Scientist: The target is the large ribosomal subunit protein bL21: MSYAIVQISGKQYKVSEGDKITVARLEAEEGETVKITDVLLASNGTDVKIGEPLVAGAEVSIRITEHNRAPKIRVAKFKSKSKYRKVNGHKQLQTLVEVIKIKA

The starting binder is this nanobody: QVQLVESGGGLVQAGGSLRLSCAASGATSLIVVETWFRQAPGKEREFVAAVPTENDLTTYLPSVKGRFTISRDNAKNTVYLQMSSLKPEDTAVYYCGGWVRDPYDPHELNYYWGQGTQVTVSS

Backbone model:
Amino acid sequence: MSYAIVQISGKQYKVSEGDKITVARLEAEEGETVKITDVLLASNGTDVKIGEPLVAGAEVSIRITEHNRAPKIRVAKFKSKSKYRKVNGHKQLQTLVEVIKIKA
Amino acid sequence: QVQLVESGGGLVQAGGSLRLSCAASGATSLIVVETWFRQAPGKEREFVAAVPTENDLTTYLPSVKGRFTISRDNAKNTVYLQMSSLKPEDTAVYYCGGWVRDPYDPHELNYYWGQGTQVTVSS
Repeated sequence: MSYAIVQISGKQYKVSEGDKITVARLEAEEGETVKITDVLLASNGTDVKIGEPLVAGAEVSIRITEHNRAPKIRVAKFKSKSKYRKVNGHKQLQTLVEVIKIKA
Repeated sequence: QVQLVESGGGLVQAGGSLRLSCAASGATSLIVVETWFRQAPGKEREFVAAVPTENDLTTYLPSVKGRFTISRDNAKNTVYLQMSSLKPEDTAVYYCGGWVRDPYDPHELNYYWGQGTQVTVSS
């Protein structure tokens, strides 16, 4: 089974062709295909390529399905004194993508 | 969160053998791929070997293939690197690392690695 480990917007994901996953917001429009070249590891089921730091020539094509908002994540708004923290309202933008192709 | 601790490094003569260990603790059931890298003085870090946890599809740096073997003991949460026919160019600090699944997002991974263990191969 083929898979890759990619970095998108500072986070790392394990992806396989056909996966539908939610990632941190991407700028591309819904329906657009984006090529991810930040590939850290790629496997075709018989070989594994490890990036140093990136796997040369590898890319993962994803299709933007929709942009959504996560439920609010509250971040404590606070005066100073520091060590104590409470949840405060925060909008977190997400992008649902479909993994179309892994080229390694 | 996962912690990885390497051990088993040391001084060995050329042609000799050494077995490195990488003990994992913490959320070890979330580990998906374990790796060994090495870094010699003045050189960039170099991939050595990898093993996924879901199958036994291992891969090796070409120059060590046939000499090094990566294996995993799931009961001990430990990954080994058996090194044989050692050469002076294998001298390096060896690091164990792993990609670990986020407990709340099954596709997100974080990478952890240990402090390293020195292997010195004398001629």

How does it sit?

Colleague: Numbering each chain sequentially, binder His107 and Leu109 in CDR3 pair backbone to backbone with target Lys14 and Gln12. Binder Trp99 rests on target Ile5 and Leu41, while CDR2 and framework Phe47 cover the target's Gly45 to Ile50 stretch. All structures and binding effects here are computational predictions, not experimental measurements.

Scientist: Each round mutates the best design so far, the reference. What does Leu57→Ile/Glu108→Gln do?

Colleague: The pair is predicted to be neutral, so the reference stays. In CDR2, Ile57 keeps leucine's contacts with target Gly45 and Thr46 and adds Asp47 and Val48. In CDR3, Gln108 trades target Lys11 for Tyr13. Binder Arg101 also approaches the like-charged target Lys14, possibly offsetting any gain.

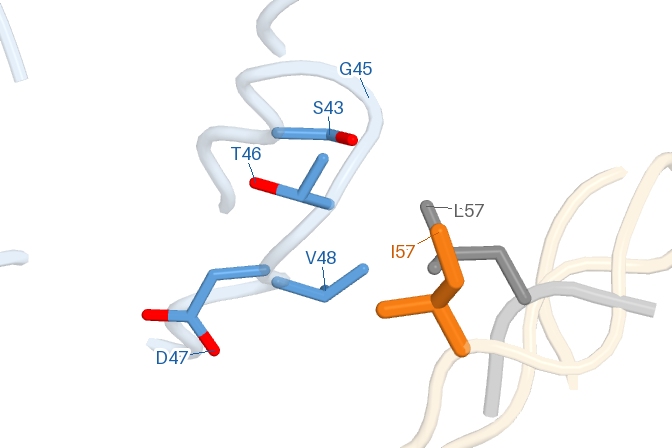
Leu57→Ile beside target Gly45 to Val48, with the old side chain gray, the new one orange and target residues blue. Only one of the repeated predictions is pictured each time, with dashes for its possible hydrogen bonds; the text counts only contacts that most of the models share.

Scientist: And His107→Gln?

Colleague: It is predicted to be tolerated, without displacing the reference. Glutamine loses the backbone pairing with target Lys14 but keeps Ile21, meets Tyr13 and hydrogen-bonds to the Thr22 backbone. One polar attachment seems to replace another.

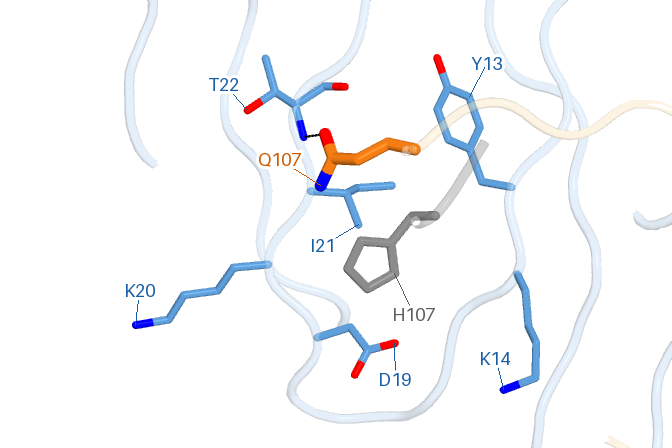
His107→Gln with target Tyr13, Lys14, Ile21 and Thr22.

Scientist: What about Leu109→Asn?

Colleague: That is predicted to be severely damaging and is dropped. Leucine lies against target Ile5, Gln12, Tyr13 and Lys14, whereas the asparagine variant cannot be placed reliably. A polar amide is probably a poor substitute for leucine's close nonpolar fit.

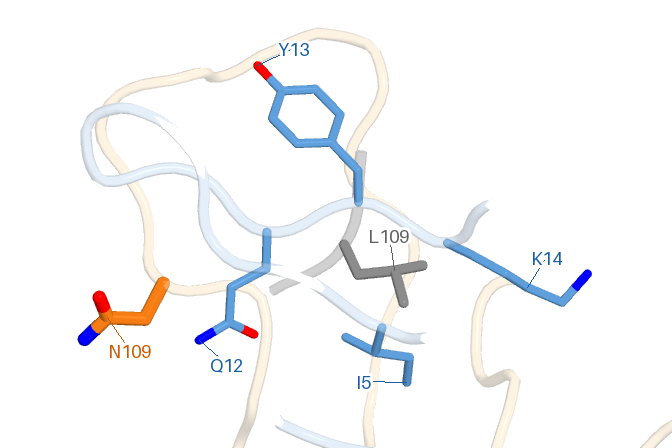
Leu109→Asn overlaid on the earlier pose, with target Ile5 and Gln12 to Lys14.

Scientist: How does Leu57→Ile fare alone?

Colleague: The prediction is neutral, leaving the reference unchanged. Isoleucine again extends to target Asp47 and Val48, and binder Thr59 reaches target Ile50. Either aliphatic side chain apparently suits this loop.

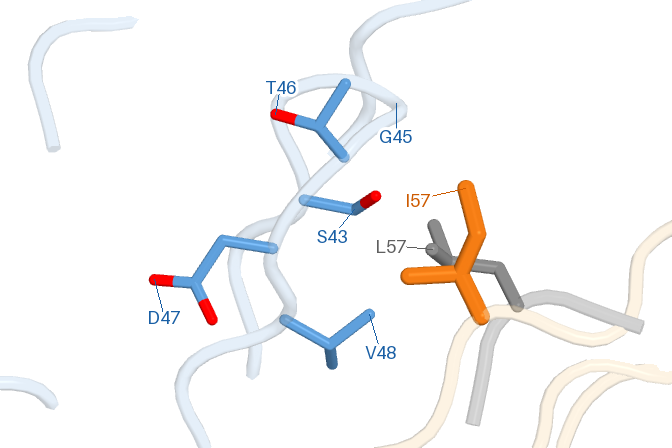
Leu57→Ile with target Ser43 and Gly45 to Val48.

Scientist: What follows from Thr59→Ser/Asn110→Arg?

Colleague: Together they are expected to enhance affinity, and this becomes the reference. Ser59 in CDR2 touches target Val48 and hydrogen-bonds to its backbone, just as threonine does. Neither residue at binder position 110 engages the target persistently. The contacts don't explain the gain or show which mutation supplies it.

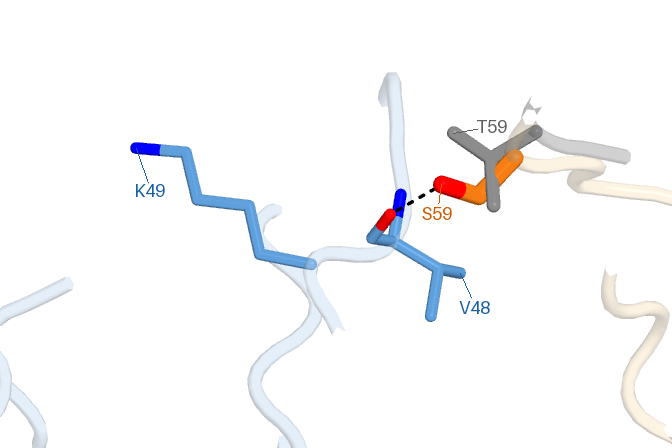
Thr59→Ser with target Val48 and Lys49.

Scientist: And Ser59→Asp?

Colleague: It is predicted to be deleterious, so serine stays. Aspartate still touches target Val48, but its hydrogen bond goes to the Ile50 backbone instead. A carboxylate cannot donate a hydrogen bond as a hydroxyl can, and its charge may be costly beside these nonpolar residues.

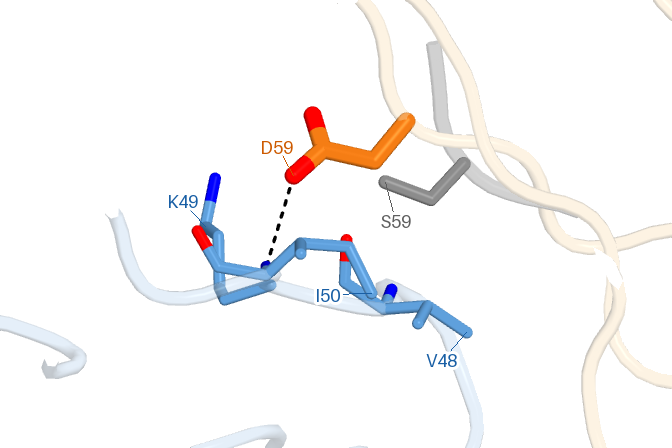
Ser59→Asp with target Val48, Lys49 and Ile50.

Scientist: What about Val33→Ile/Thr35→Ala in CDR1?

Colleague: Reduced affinity is expected, and neither is kept. Ile33 retains target Leu41 and adds Tyr3, while Ala35 gives up threonine's glancing contact with target Ile50. Binder His107 also gains a hydrogen bond to target Asp19. These contacts offer no clear cause for the decline.

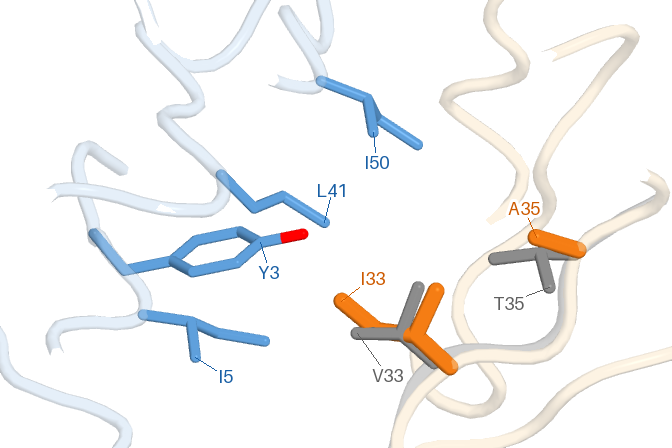
Val33→Ile/Thr35→Ala with target Tyr3, Ile5, Leu41 and Ile50.

Scientist: How does Glu54→Asp in CDR2 do?

Colleague: It is predicted to be tolerated, and the reference stands. The shorter acid loses the salt bridge to target Lys14, while binder Leu57 picks up target Val48. That bridge appears dispensable here.

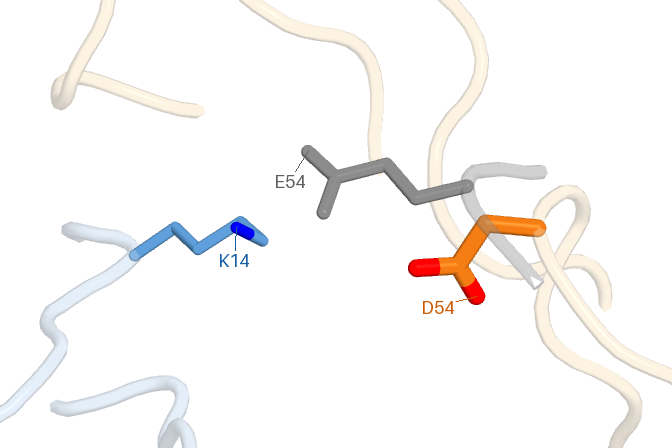
Glu54→Asp with target Lys14.

Scientist: And Ser59→Thr/Trp99→Tyr?

Colleague: This combination is predicted to be damaging and is set aside. Thr59 preserves serine's contacts. Tyr99 keeps target Ile5 but loses Leu41 and the hydrogen bond to Gln12. The smaller ring may not span that patch, though the change at position 59 could contribute too.

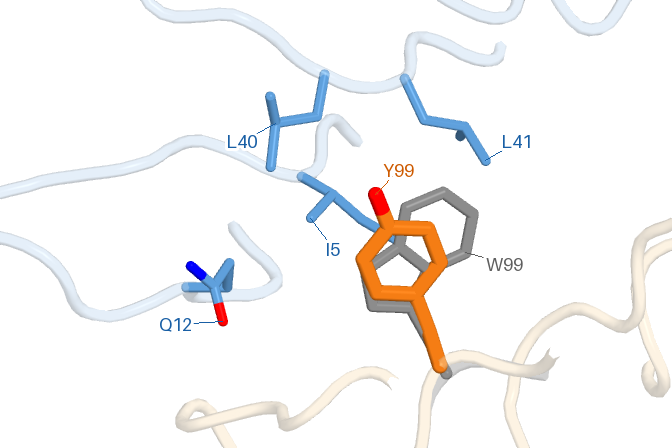
Trp99→Tyr with target Ile5, Gln12, Leu40 and Leu41.

Scientist: What happens with Pro52→Phe/Leu109→Phe?

Colleague: They are expected to reduce affinity sharply, so both are dropped. In CDR2, Phe52 presses on target Tyr3 and Val48, which proline only grazes. Phe109 keeps the backbone bond to target Gln12 and contact with Lys14, but loses Ile5 and Tyr13. Binder Trp99 also loses its hydrogen bond to target Gln12. Either ring might be distorting the fit.

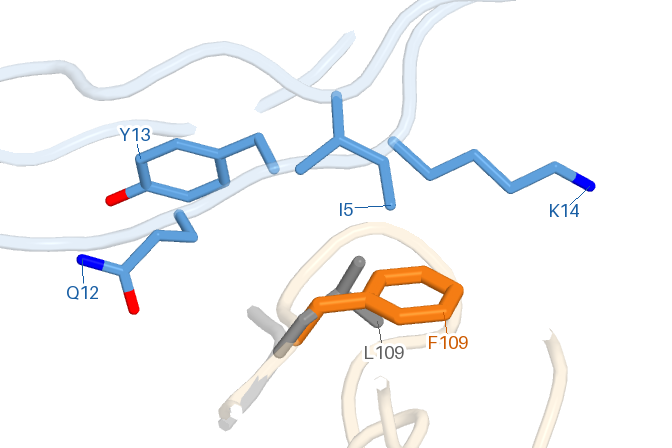
Leu109→Phe with target Ile5, Gln12, Tyr13 and Lys14.

Scientist: And Leu57→Phe?

Colleague: The predicted effect is deleterious, and leucine stays. Phenylalanine adds target Thr46 to Gly45, but binder Trp99 comes away from target Leu41, and binder Leu109 no longer nestles against target Gln12. The bulkier ring may shift the binder enough to loosen CDR3.

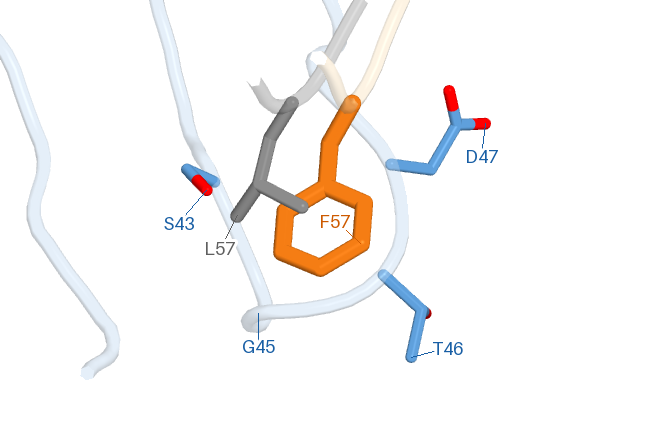
Leu57→Phe with target Ser43, Gly45, Thr46 and Asp47.

Scientist: What does Glu108→Trp do?

Colleague: It is predicted to be strongly advantageous and becomes the reference. Glutamate lies against target Lys11 and Tyr13, yet tryptophan only brushes those and Gln12. Elsewhere, binder Leu57 gains target Val48, and binder Ser59 gains target Lys49 and a hydrogen bond to the Ile50 backbone, although binder Trp99 loses target Leu41. The benefit may be indirect, through better seating of CDR2.

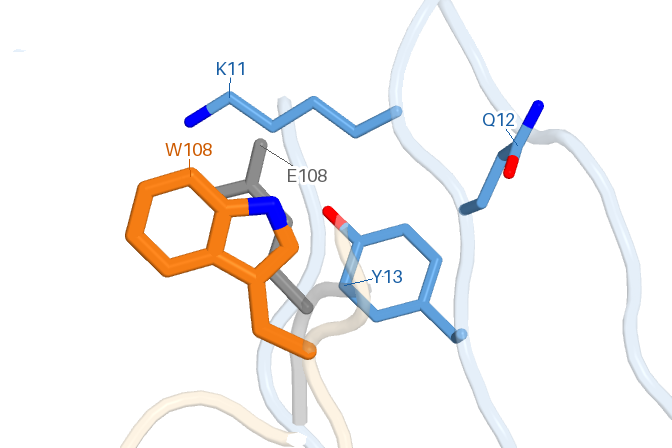
Glu108→Trp with target Lys11, Gln12 and Tyr13.

Scientist: How about Pro52→Arg?

Colleague: Affinity is expected to fall, so proline remains. Arginine leaves target Val48 for Tyr3 and Ser43, hydrogen-bonding to Ser43 and the Asn44 backbone. Meanwhile binder Ser59 loses its hold on target Lys49 and Ile50. The long side chain seems to make its bonds at that neighbour's expense.

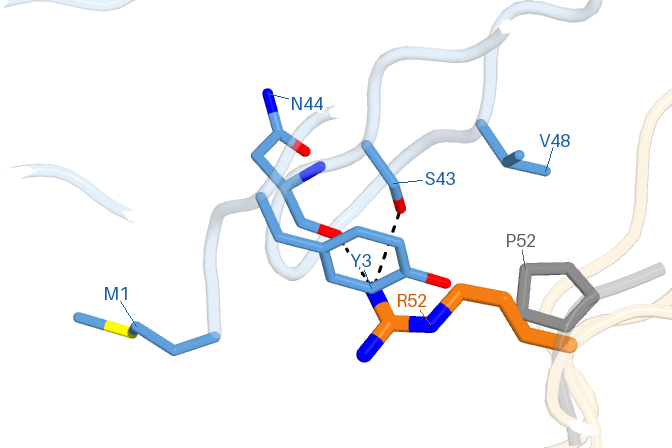
Pro52→Arg with target Tyr3, Ser43, Asn44 and Val48.

Scientist: And Ser59→Thr by itself?

Colleague: That is predicted to be neutral, and the reference keeps serine. Threonine retains the hydrogen bond to the target Val48 backbone and touches Val48 and Ile50, but loses Lys49 and the bond to Ile50. Either small hydroxyl residue appears sufficient.

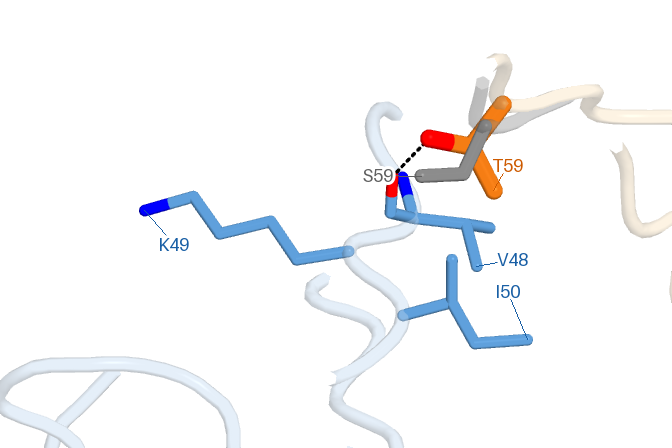
Ser59→Thr with target Val48, Lys49 and Ile50.

Scientist: What does Glu54→Asp do on this reference?

Colleague: Here it is predicted to be damaging and is not kept. Glutamate merely skims target Tyr3, and aspartate makes no lasting contact, which hardly explains the loss. A mutation tolerated in one background need not be in another.

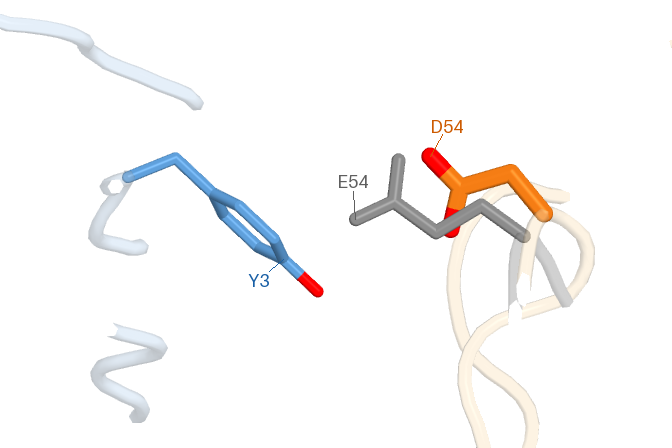
Glu54→Asp with target Tyr3.

Scientist: And Leu57→Asp?

Colleague: A large reduction in affinity is expected, so leucine stays. It covers target Gly45 through Val48, whereas the aspartate variant has no dependable binding pose. Aspartate removes nonpolar surface and would bring negative charge near target Asp47, both plausible penalties.

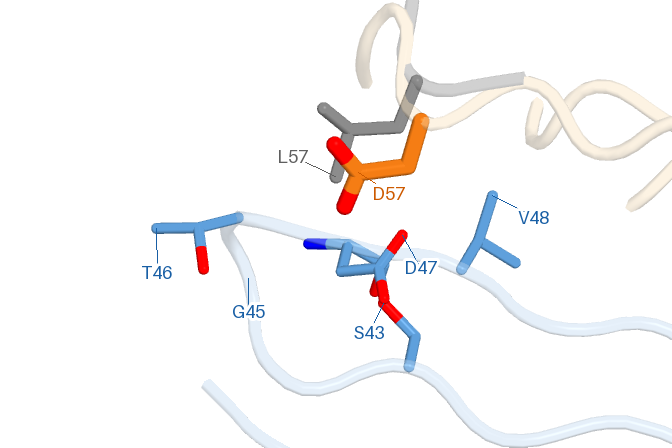
Leu57→Asp overlaid on the earlier pose, with target Ser43 and Gly45 to Val48.

Scientist: What about His107→Gln/Tyr111→Phe?

Colleague: The pair is predicted to be highly deleterious and is discarded. Gln107 exchanges hydrogen bonds with the target Lys14 backbone for bonds to the Lys20 and Thr22 backbones. Phe111 loses tyrosine's faint contact with target Gln12, and binder Pro52 and Leu57 both leave target Val48. Since Gln107 alone is tolerated on the starting design, the cause could be Phe111, the combination or the changed background.

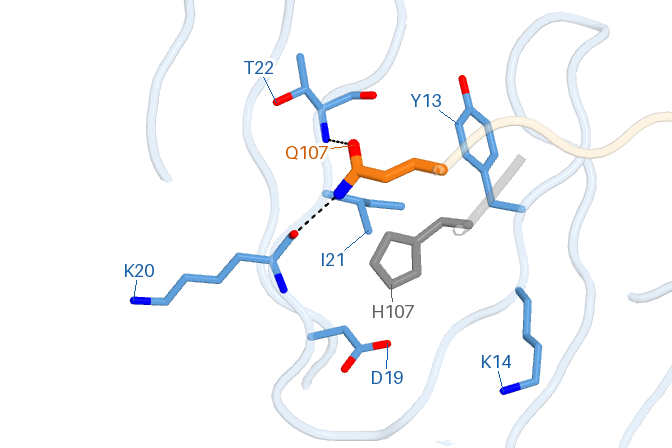
His107→Gln with target Tyr13, Lys14 and Asp19 to Thr22.

Scientist: Which design is best overall?

Colleague: The one carrying Thr59→Ser/Glu108→Trp/Asn110→Arg, with a confidently modelled interface and predicted binding far better than the start: QVQLVESGGGLVQAGGSLRLSCAASGATSLIVVETWFRQAPGKEREFVAAVPTENDLTSYLPSVKGRFTISRDNAKNTVYLQMSSLKPEDTAVYYCGGWVRDPYDPHWLRYYWGQGTQVTVSS

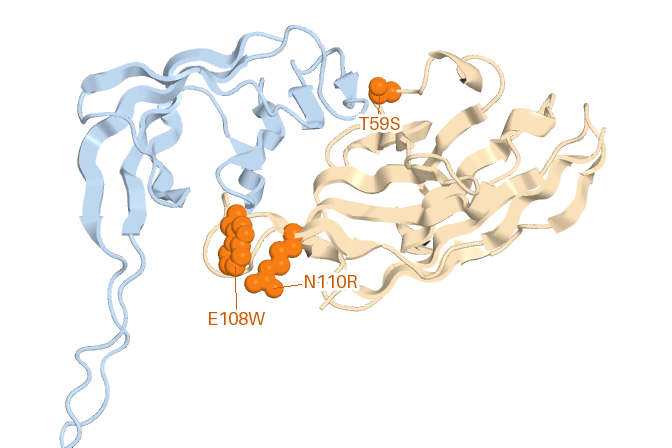
The final complex, with the target pale blue, the binder pale orange and side chains differing from the start as orange spheres.

Scientist: So what does this target want from a binder?

Colleague: The predictions favor holding two patches at once. Along the target's Gln12 to Lys14 strand, they favor CDR3 backbone pairing through His107 and Leu109, with Leu109 and Trp99 covering target Ile5. Along target Gly45 to Ile50, they favor leucine or isoleucine at binder position 57, serine or threonine at 59 to bond with the target backbone, and compact Pro52, with framework Phe47 against target Ile50. Trp108 is favored despite little direct contact, and Arg110 is worth retaining, though its own contribution is unresolved.

They argue against aspartate at binder positions 57 and 59, phenylalanine at 57, arginine at 52 and asparagine at 109, and, in the final background, against shortening Glu54. Extra contacts at one position often fail to help when the neighbouring ones loosen.